Interviewer: The target is a SLOG family protein from Bifidobacterium: MSDFRIIVTGGRTRSSAQDYIQLLDAFTRETDARYPGMRQLPVTIVQGGCPDGMDDWARVLAEECACKCETFLADWKKHGRAAGPIRNQAMADAGADLCLAFPSAGRSLGTWDMIRRACAAGIETRIYPEAAHE

The starting design is a nanobody, numbered sequentially along its chain: QVQLVESGGGLVQAGGSLRLSCAASGFTFSDSVIAWYRQAPGKEREWVAAIDTRDGTTRYADSVKGRFTISRDNAKNTVYLQMNSLKPEDTAVYYCNVYDFLGGTKLANYWGQGTQVTVSA

Computed backbone of the complex, before any changes:
């Protein structure tokens, strides 16, 4: 039985404790619905390997939940500016059951690129926007 | 208001071909991902193919690769699914689905009403 695969994508500036709580809440809501009462979740968290932001929070979440974690690194040396989109396409090509997306307020080009590729691959996608700053 | 209308379904023998159309109104394919889904009786809805209108990139489910081709006609604001070498397992209601990216800051999603495809042995 293969794991339920969840792509987590989001802005590099979404690195606050509240951003983690939003991710945890979204993740828990989805996994509780699918695996009610299960102690060991058959889930793999898939993220883009950025050192900060939601990718980092996704790795923390996987560690805290003892879930598997797959990292798709961008090869900036090989692909330059195209490395991010190429990495995002590789994530979509590998397949997932769900994409949880956390774009930053304003422009969040990398996150919206991943959302678009997930949608184009038939991956169910849920979007959790950052609250506007005052 | 946005409306998607599928057409081109019908009854066909195995090995035959059909071309489905998805015509849009109230919306122009400019920054969208358009997909075809299908749902057979008693089964969950299944993604079949998609086209990204920004760059023309296409993707296909493994079960249809080499047999189905998604394409578009911008002048007619229409997306097509050419279905060749049809099998009884392709029998389903086929739905057009559009993700409209609204300038890259939010997402709207629209579904058509579906068109029946029946493939007889």
């Amino acid at each position: 039985m293969s794991d339920f695969r969840i792509i987590v994508t989001g802005g590099r500036t979404r690195s606050s404790a509240q951003d983690y709580i939003q991710l945890l809440d979204a993740f828990t809501r989805e996994t509780d619905a699918r695996y009610p009462g299960m102690r060991q979740l058959p889930v793999t968290i898939v993220q883009g390997g950025c050192p900060d932001g939601m990718d980092d929070w996704a790795r923390v979440l996987a560690e805290e939940c003892a879930c598997k974690c797959e990292t798709f690194l961008a090869d900036w040396k090989k692909h330059g500016r195209a490395a991010g989109p190429i990495r995002n396409q590789a994530m979509a090509d590998a397949g997932a059951d769900l994409c949880l997306a956390f774009p930053s307020a304003g422009r969040s080009l990398g996150t919206w690129d991943m959302i678009r590729r997930a949608c184009a691959a038939g991956i169910e996608t849920r979007i959790y926007p950052e609250a506007a700053h005052e | 208001q946005v409306q998607l209308v599928e057409s081109g379904g019908g009854l066909v023998q195995a090995g035959g071909s059909l071309r489905l159309s998805c015509a849009a109104s109230g919306f122009t394919f400019s920054d969208s991902v358009i997909a075809w889904y299908r749902q057979a009786p008693g089964k969950e809805r299944e993604w079949v193919a998609a086209i990204d209108t920004r760059d023309g990139t296409t993707r296909y489910a493994d079960s249809v690769k080499g047999r189905f081709t998604i394409s578009r006609d911008n002048a007619k604001n229409t997306v097509y699914l050419q279905m060749n070498s049809l099998k009884p397992e392709d029998t389903a209601v086929y739905y057009c689905n559009v993700y409209d990216f609204l300038g890259g800051t939010k997402l709207a999603n629209y579904w058509g009403q579906g068109t029946q495809v029946t493939v007889s042995a």

How does it sit?

Designer: All structures and binding outcomes here are computed predictions, with nothing measured. The binder gathers around R116, on a target helix. Binder D31 and D52 form salt bridges to it, S32 adds a backbone hydrogen bond, and R54 and F101 lie against it. Binder V33, W47 and A50 cover target A120 to G122, while binder R59 pairs with target D93. CDR3 reaches target W112, C119 and I127. This is our first baseline.

Interviewer: What does R54S+R59L do in CDR2?

Designer: Computed binding goes down sharply, and no reliable pose emerges. Leucine cannot reproduce R59's salt bridge to target D93, and serine offers target R116 little surface. Either loss could matter.

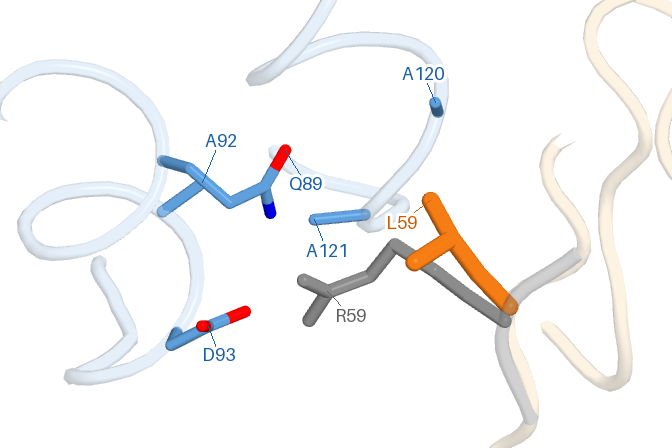
R59L is overlaid on the baseline pose near target D93 and A121, with the old side chain gray, the new orange and target residues blue. Throughout, dashed lines are the polar contacts of just the one model drawn; the discussion ignores those that don't recur across predictions.

Interviewer: And T53I+R54N+Y99T?

Designer: It is predicted to be harmful. N54 still rests on target R116, which I53 grazes. In CDR3, T99 loses tyrosine's contact with target C119, a possible cause, although F101 gains target I115.

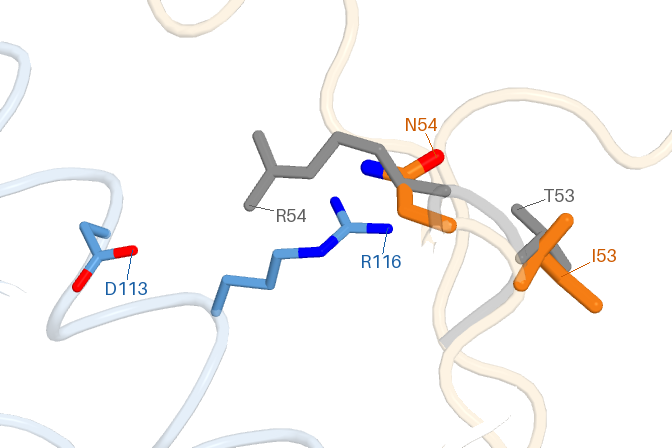
R54N and T53I appear with target D113 and R116.

Interviewer: What about S32A+Y99D+T105V?

Designer: Computed binding falls steeply, leaving the pose uncertain. Aspartate puts a short, charged group where tyrosine meets target C119, which may be costly, but the changes beside target R116 and W112 could contribute.

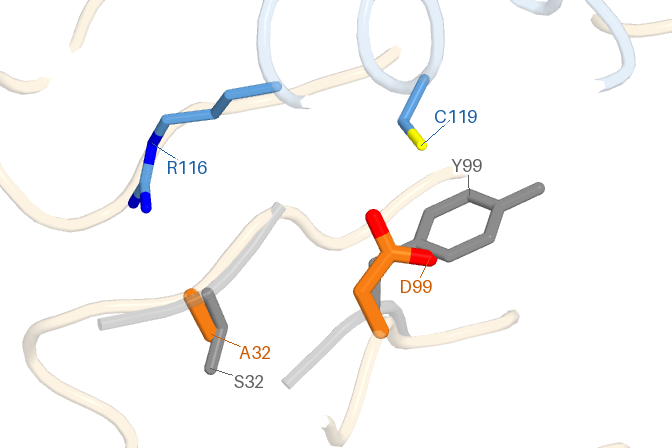
Y99D and S32A are overlaid on the baseline pose near target R116 and C119.

Interviewer: How does R54I+F101L+G104E fare?

Designer: This mutant is predicted to be very harmful and has no dependable placement. In the baseline, R54 and F101 lean on target R116, and G104 makes a backbone hydrogen bond to target W112. Losing the aromatic ring or glycine's flexibility might upset that fit.

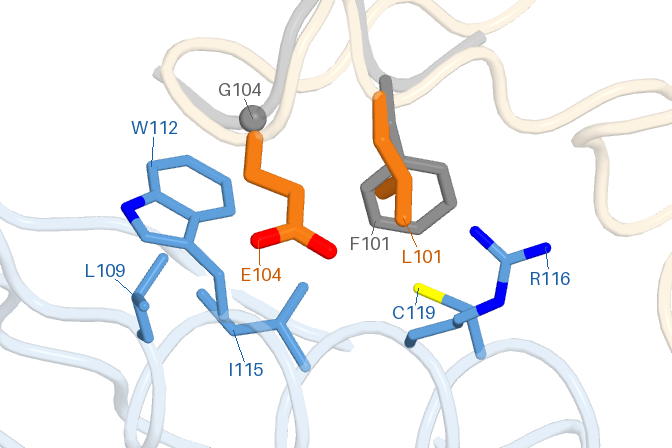
F101L and G104E are shown with target W112 and R116.

Interviewer: What happens with T105I+K106M+A108G in CDR3?

Designer: Computed binding goes up, making this the baseline. T105 and K106 only brush target W112, whereas I105 and M106 both press against it, and I105 also reaches target L109. Nonpolar side chains plausibly suit this greasy patch. G108 makes no lasting contact. The gain comes despite lost packing of binder D52, F101 and L107 against target R116, W112 and I127, respectively.

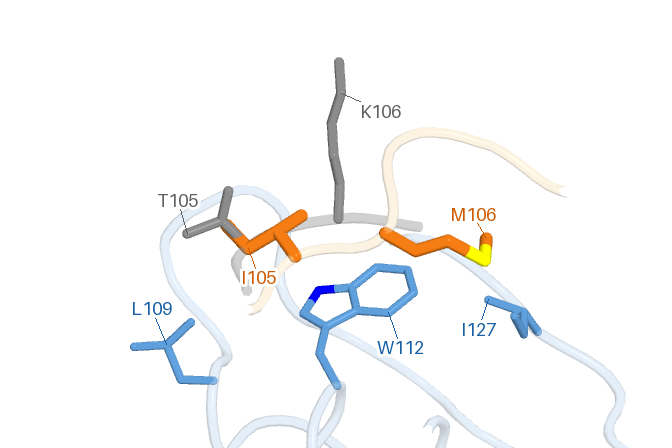
T105I and K106M appear with target L109, W112 and I127, the old binder overlaid on the new pose.

Interviewer: And S32A+T53L+L102Q?

Designer: It is predicted to be helpful, and all three changes carry forward. The contacts don't explain why: position 32 trades its hydrogen bond to target R116 for a glancing touch, and neither L53 nor Q102 steadily meets the target.

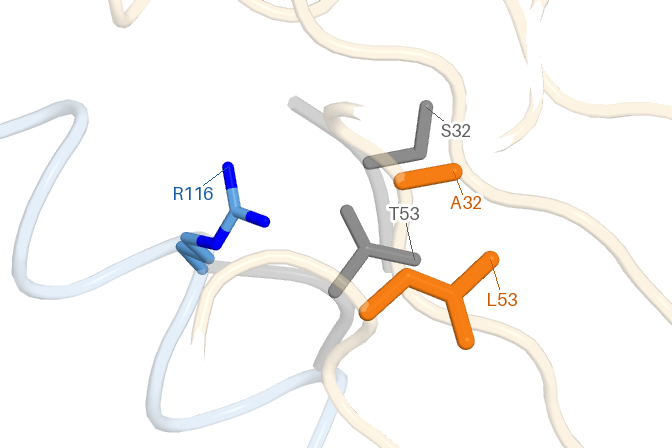
S32A and T53L are shown with target R116.

Interviewer: What does D52E+Y99G+I105F do?

Designer: Computed binding drops heavily, with no trustworthy pose. The acid paired with target R116 lengthens, the ring on target C119 disappears, and the residue on target L109 and W112 grows bulkier. Any could be responsible.

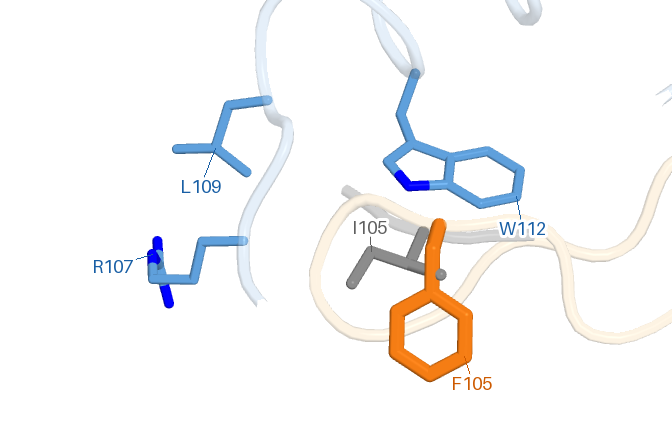
I105F appears with target R107, L109 and W112.

Interviewer: How about R59K+F101N?

Designer: The pair is predicted to be very harmful, and the pose is unresolved. Lysine keeps the charge but may not match arginine's geometry at target D93, while asparagine removes the ring lying on target R116.

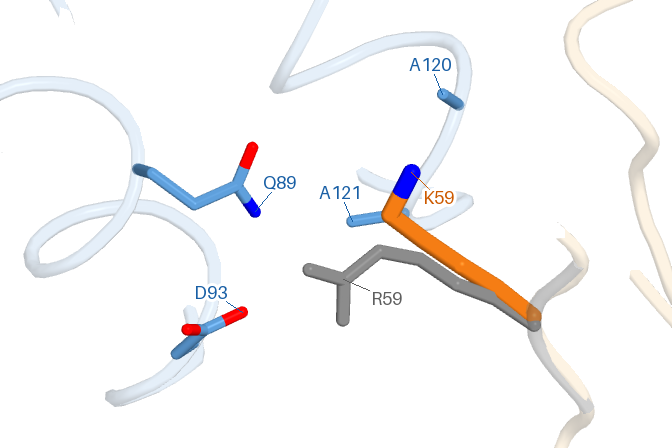
R59K is overlaid on the baseline pose near target D93 and A121.

Interviewer: And A32V+R54A?

Designer: Computed binding goes far down. V32 skims target R116 just as alanine does, but A54 gives up arginine's packing there, and F101 picks up target I115. That suggests R54's long side chain is useful despite the neighboring positive charge, though valine may share the blame.

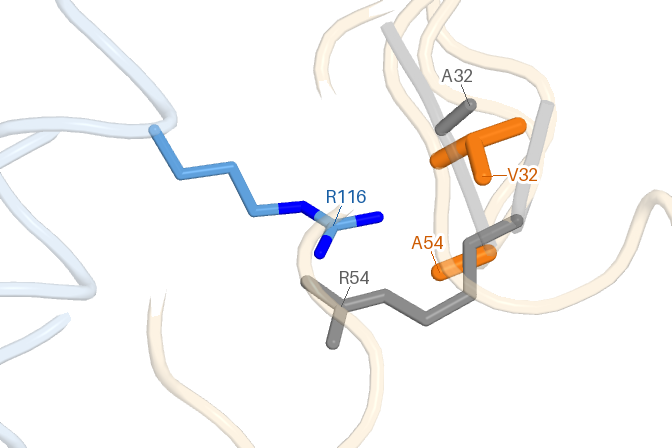
R54A and A32V are shown with target R116.

Interviewer: What comes of A50L+D52A+F101Y?

Designer: A large fall in computed binding, without a clear pose. Alanine cannot keep D52's salt bridge to target R116, and leucine may crowd target A120. Tyrosine also adds a hydroxyl to the ring beside target R116.

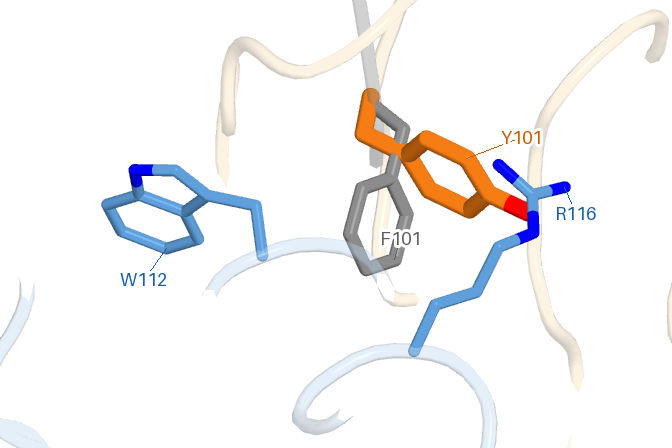
F101Y is overlaid on the baseline pose near target W112 and R116.

Interviewer: What about D31L+A32N in CDR1?

Designer: It is predicted to be strongly harmful, and the binder cannot be placed reliably. Leucine removes an acid paired with target R116, a likely cost, while asparagine enlarges a residue that only grazes it.

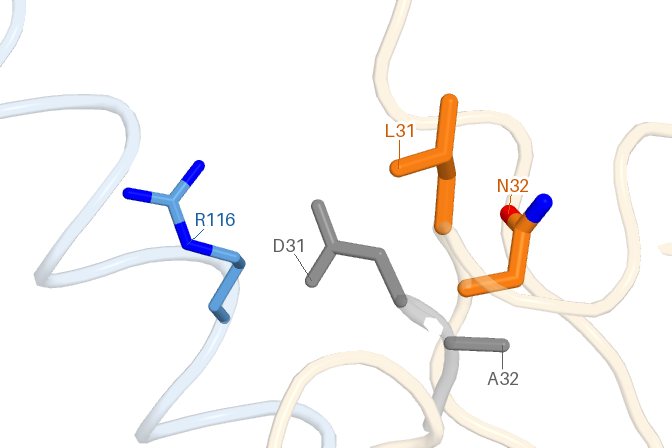
D31L and A32N appear with target R116.

Interviewer: And A32V+I105P?

Designer: Computed binding goes down sharply, with the pose in doubt. Proline constrains the backbone and may spoil isoleucine's fit on target L109 and W112. Valine's effect beside target R116 cannot be separated out.

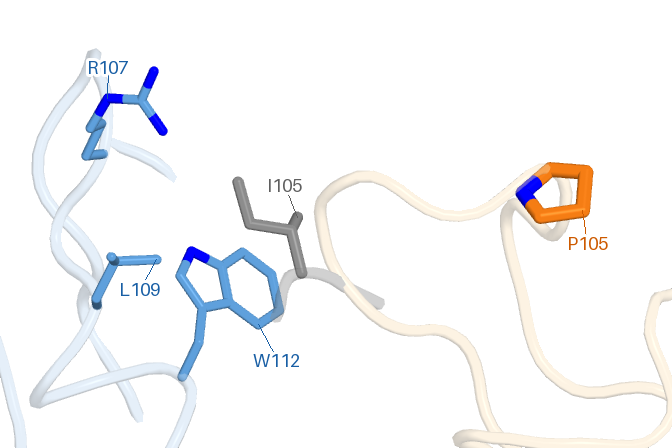
I105P is overlaid on the baseline pose near target L109 and W112.

Interviewer: How does D52E+R59Y+F101Y fare?

Designer: This mutant is predicted to be very harmful and yields no convincing complex. Y59 lacks the charge to pair with target D93, and the other changes reshape two partners of target R116, so both sites may suffer.

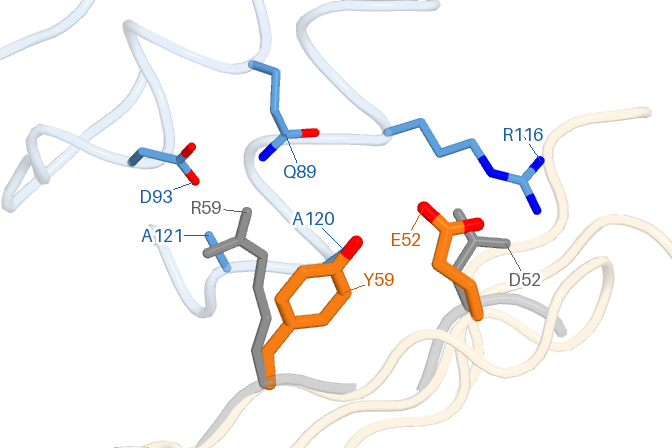
R59Y and D52E are overlaid on the baseline pose near target D93 and R116.

Interviewer: What does R54H+Y99K+F101Y do?

Designer: Computed binding plunges. The replaced residues lie against target R116 and C119, but without a reliable new pose, the contacts cannot single out a cause.

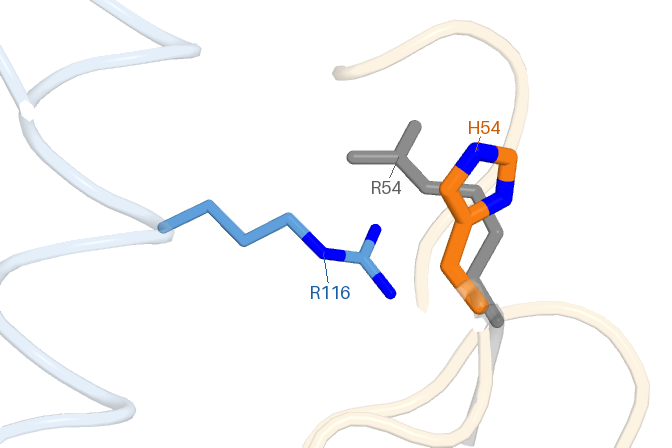
R54H is overlaid on the baseline pose near target R116.

Interviewer: And A50P+R59L+M106F?

Designer: It is predicted to be severely harmful, with no settled placement. Leucine cannot pair with target D93, proline may distort the backbone by target A120, and a rigid ring may fit less well where M106 now touches target W112 and I127.

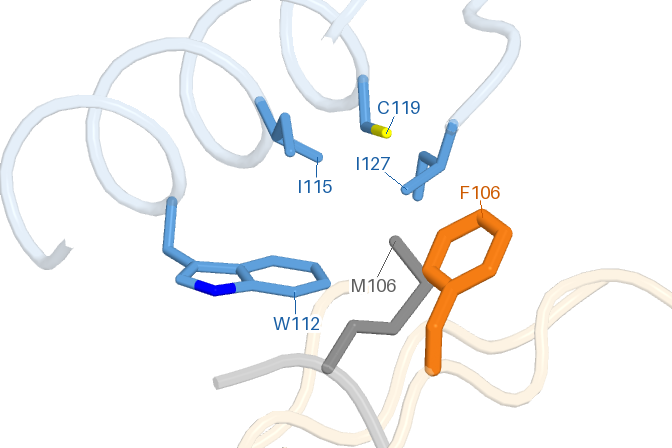
M106F is overlaid on the baseline pose near target W112 and I127.

Interviewer: What about V33L+A50F+R59E?

Designer: Computed binding falls a long way, and the pose is unreliable. Glutamate would face target D93 with a like charge, while enlarging both V33 and A50 probably crowds target A120.

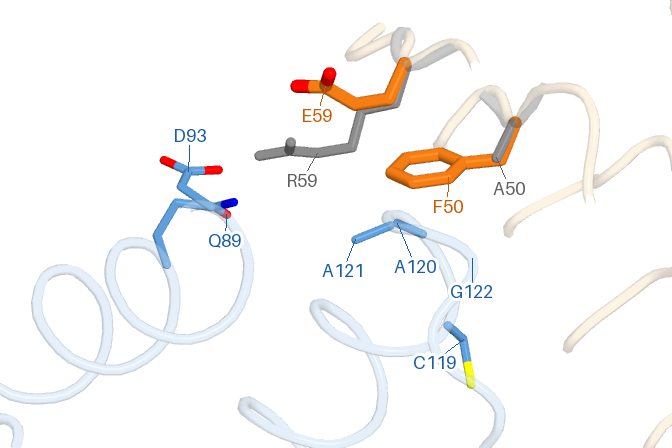
R59E and A50F are overlaid on the baseline pose near target D93 and A120.

Interviewer: What happens with T58R+Y99R?

Designer: Computed binding goes up, and this becomes the baseline. R99 keeps the packing on target C119, perhaps through its long hydrocarbon stem, while position 58 still has no steady contact. Elsewhere, binder R54 gains a salt bridge to target D113, and R59 leaves target A121. The new bridge may explain the gain, but neither change can take sole credit.

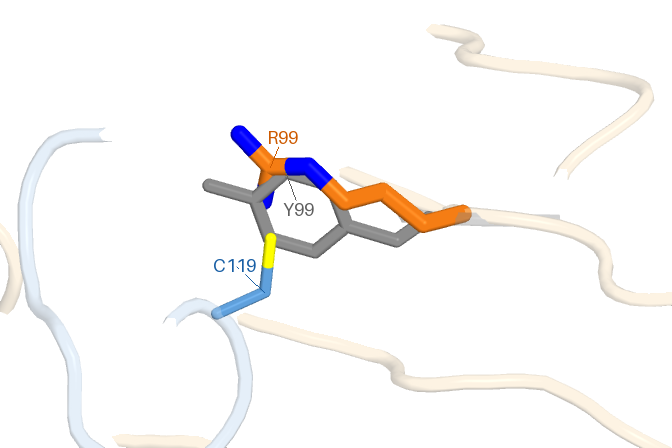
Y99R is shown with target C119.

Interviewer: And R54K+G103L?

Designer: It is predicted to be very harmful. K54 holds neither the bridge to target D113 nor the packing on target R116, and A32 loses the backbone hydrogen bond to R116 that it has regained in the baseline. L103 only skims target L109. Positive charge alone seems insufficient at 54, though replacing glycine could also matter.

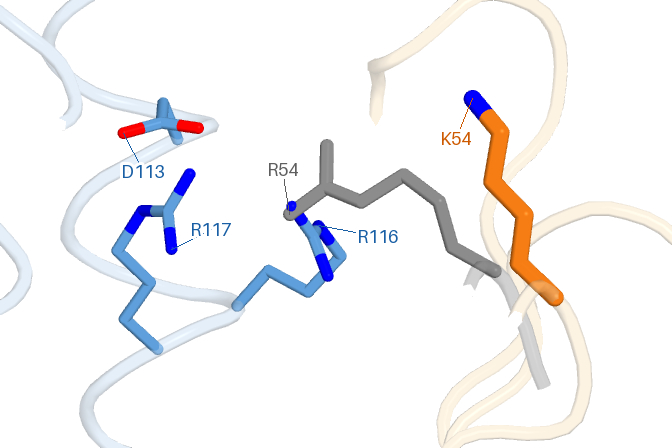
R54K appears with target D113, R116 and R117.

Interviewer: Which design comes out best overall?

Designer: The one carrying S32A+T53L+T58R+Y99R+L102Q+T105I+K106M+A108G, with computed binding far above the start and a confidently predicted interface.

Its sequence is: QVQLVESGGGLVQAGGSLRLSCAASGFTFSDAVIAWYRQAPGKEREWVAAIDLRDGTRRYADSVKGRFTISRDNAKNTVYLQMNSLKPEDTAVYYCNVRDFQGGIMLGNYWGQGTQVTVSA

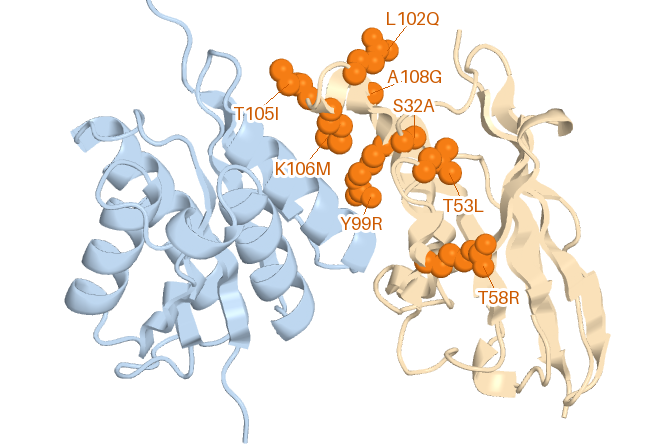
The final complex shows the target in pale blue and the binder in pale orange, with side chains that differ from the start as orange spheres.

Interviewer: What does this target want from a binder?

Designer: The predictions favor surrounding target R116 with acids at binder 31 and 52 and phenylalanine at 101. They favor arginines at 54 and 59 to pair with target D113 and D93, and nonpolar isoleucine and methionine at 105 and 106 against target W112. Compact V33 and A50 suit target A120, with binder W47 covering target A121 and G122. At 99, tyrosine or arginine reaches target C119.

They disfavor mutants that remove or reshape those salt bridges, enlarge the residues over target A120, shorten position 99, or put proline at 105 or phenylalanine at 105 or 106. Every mutant combines changes, so each single-position preference remains an inference.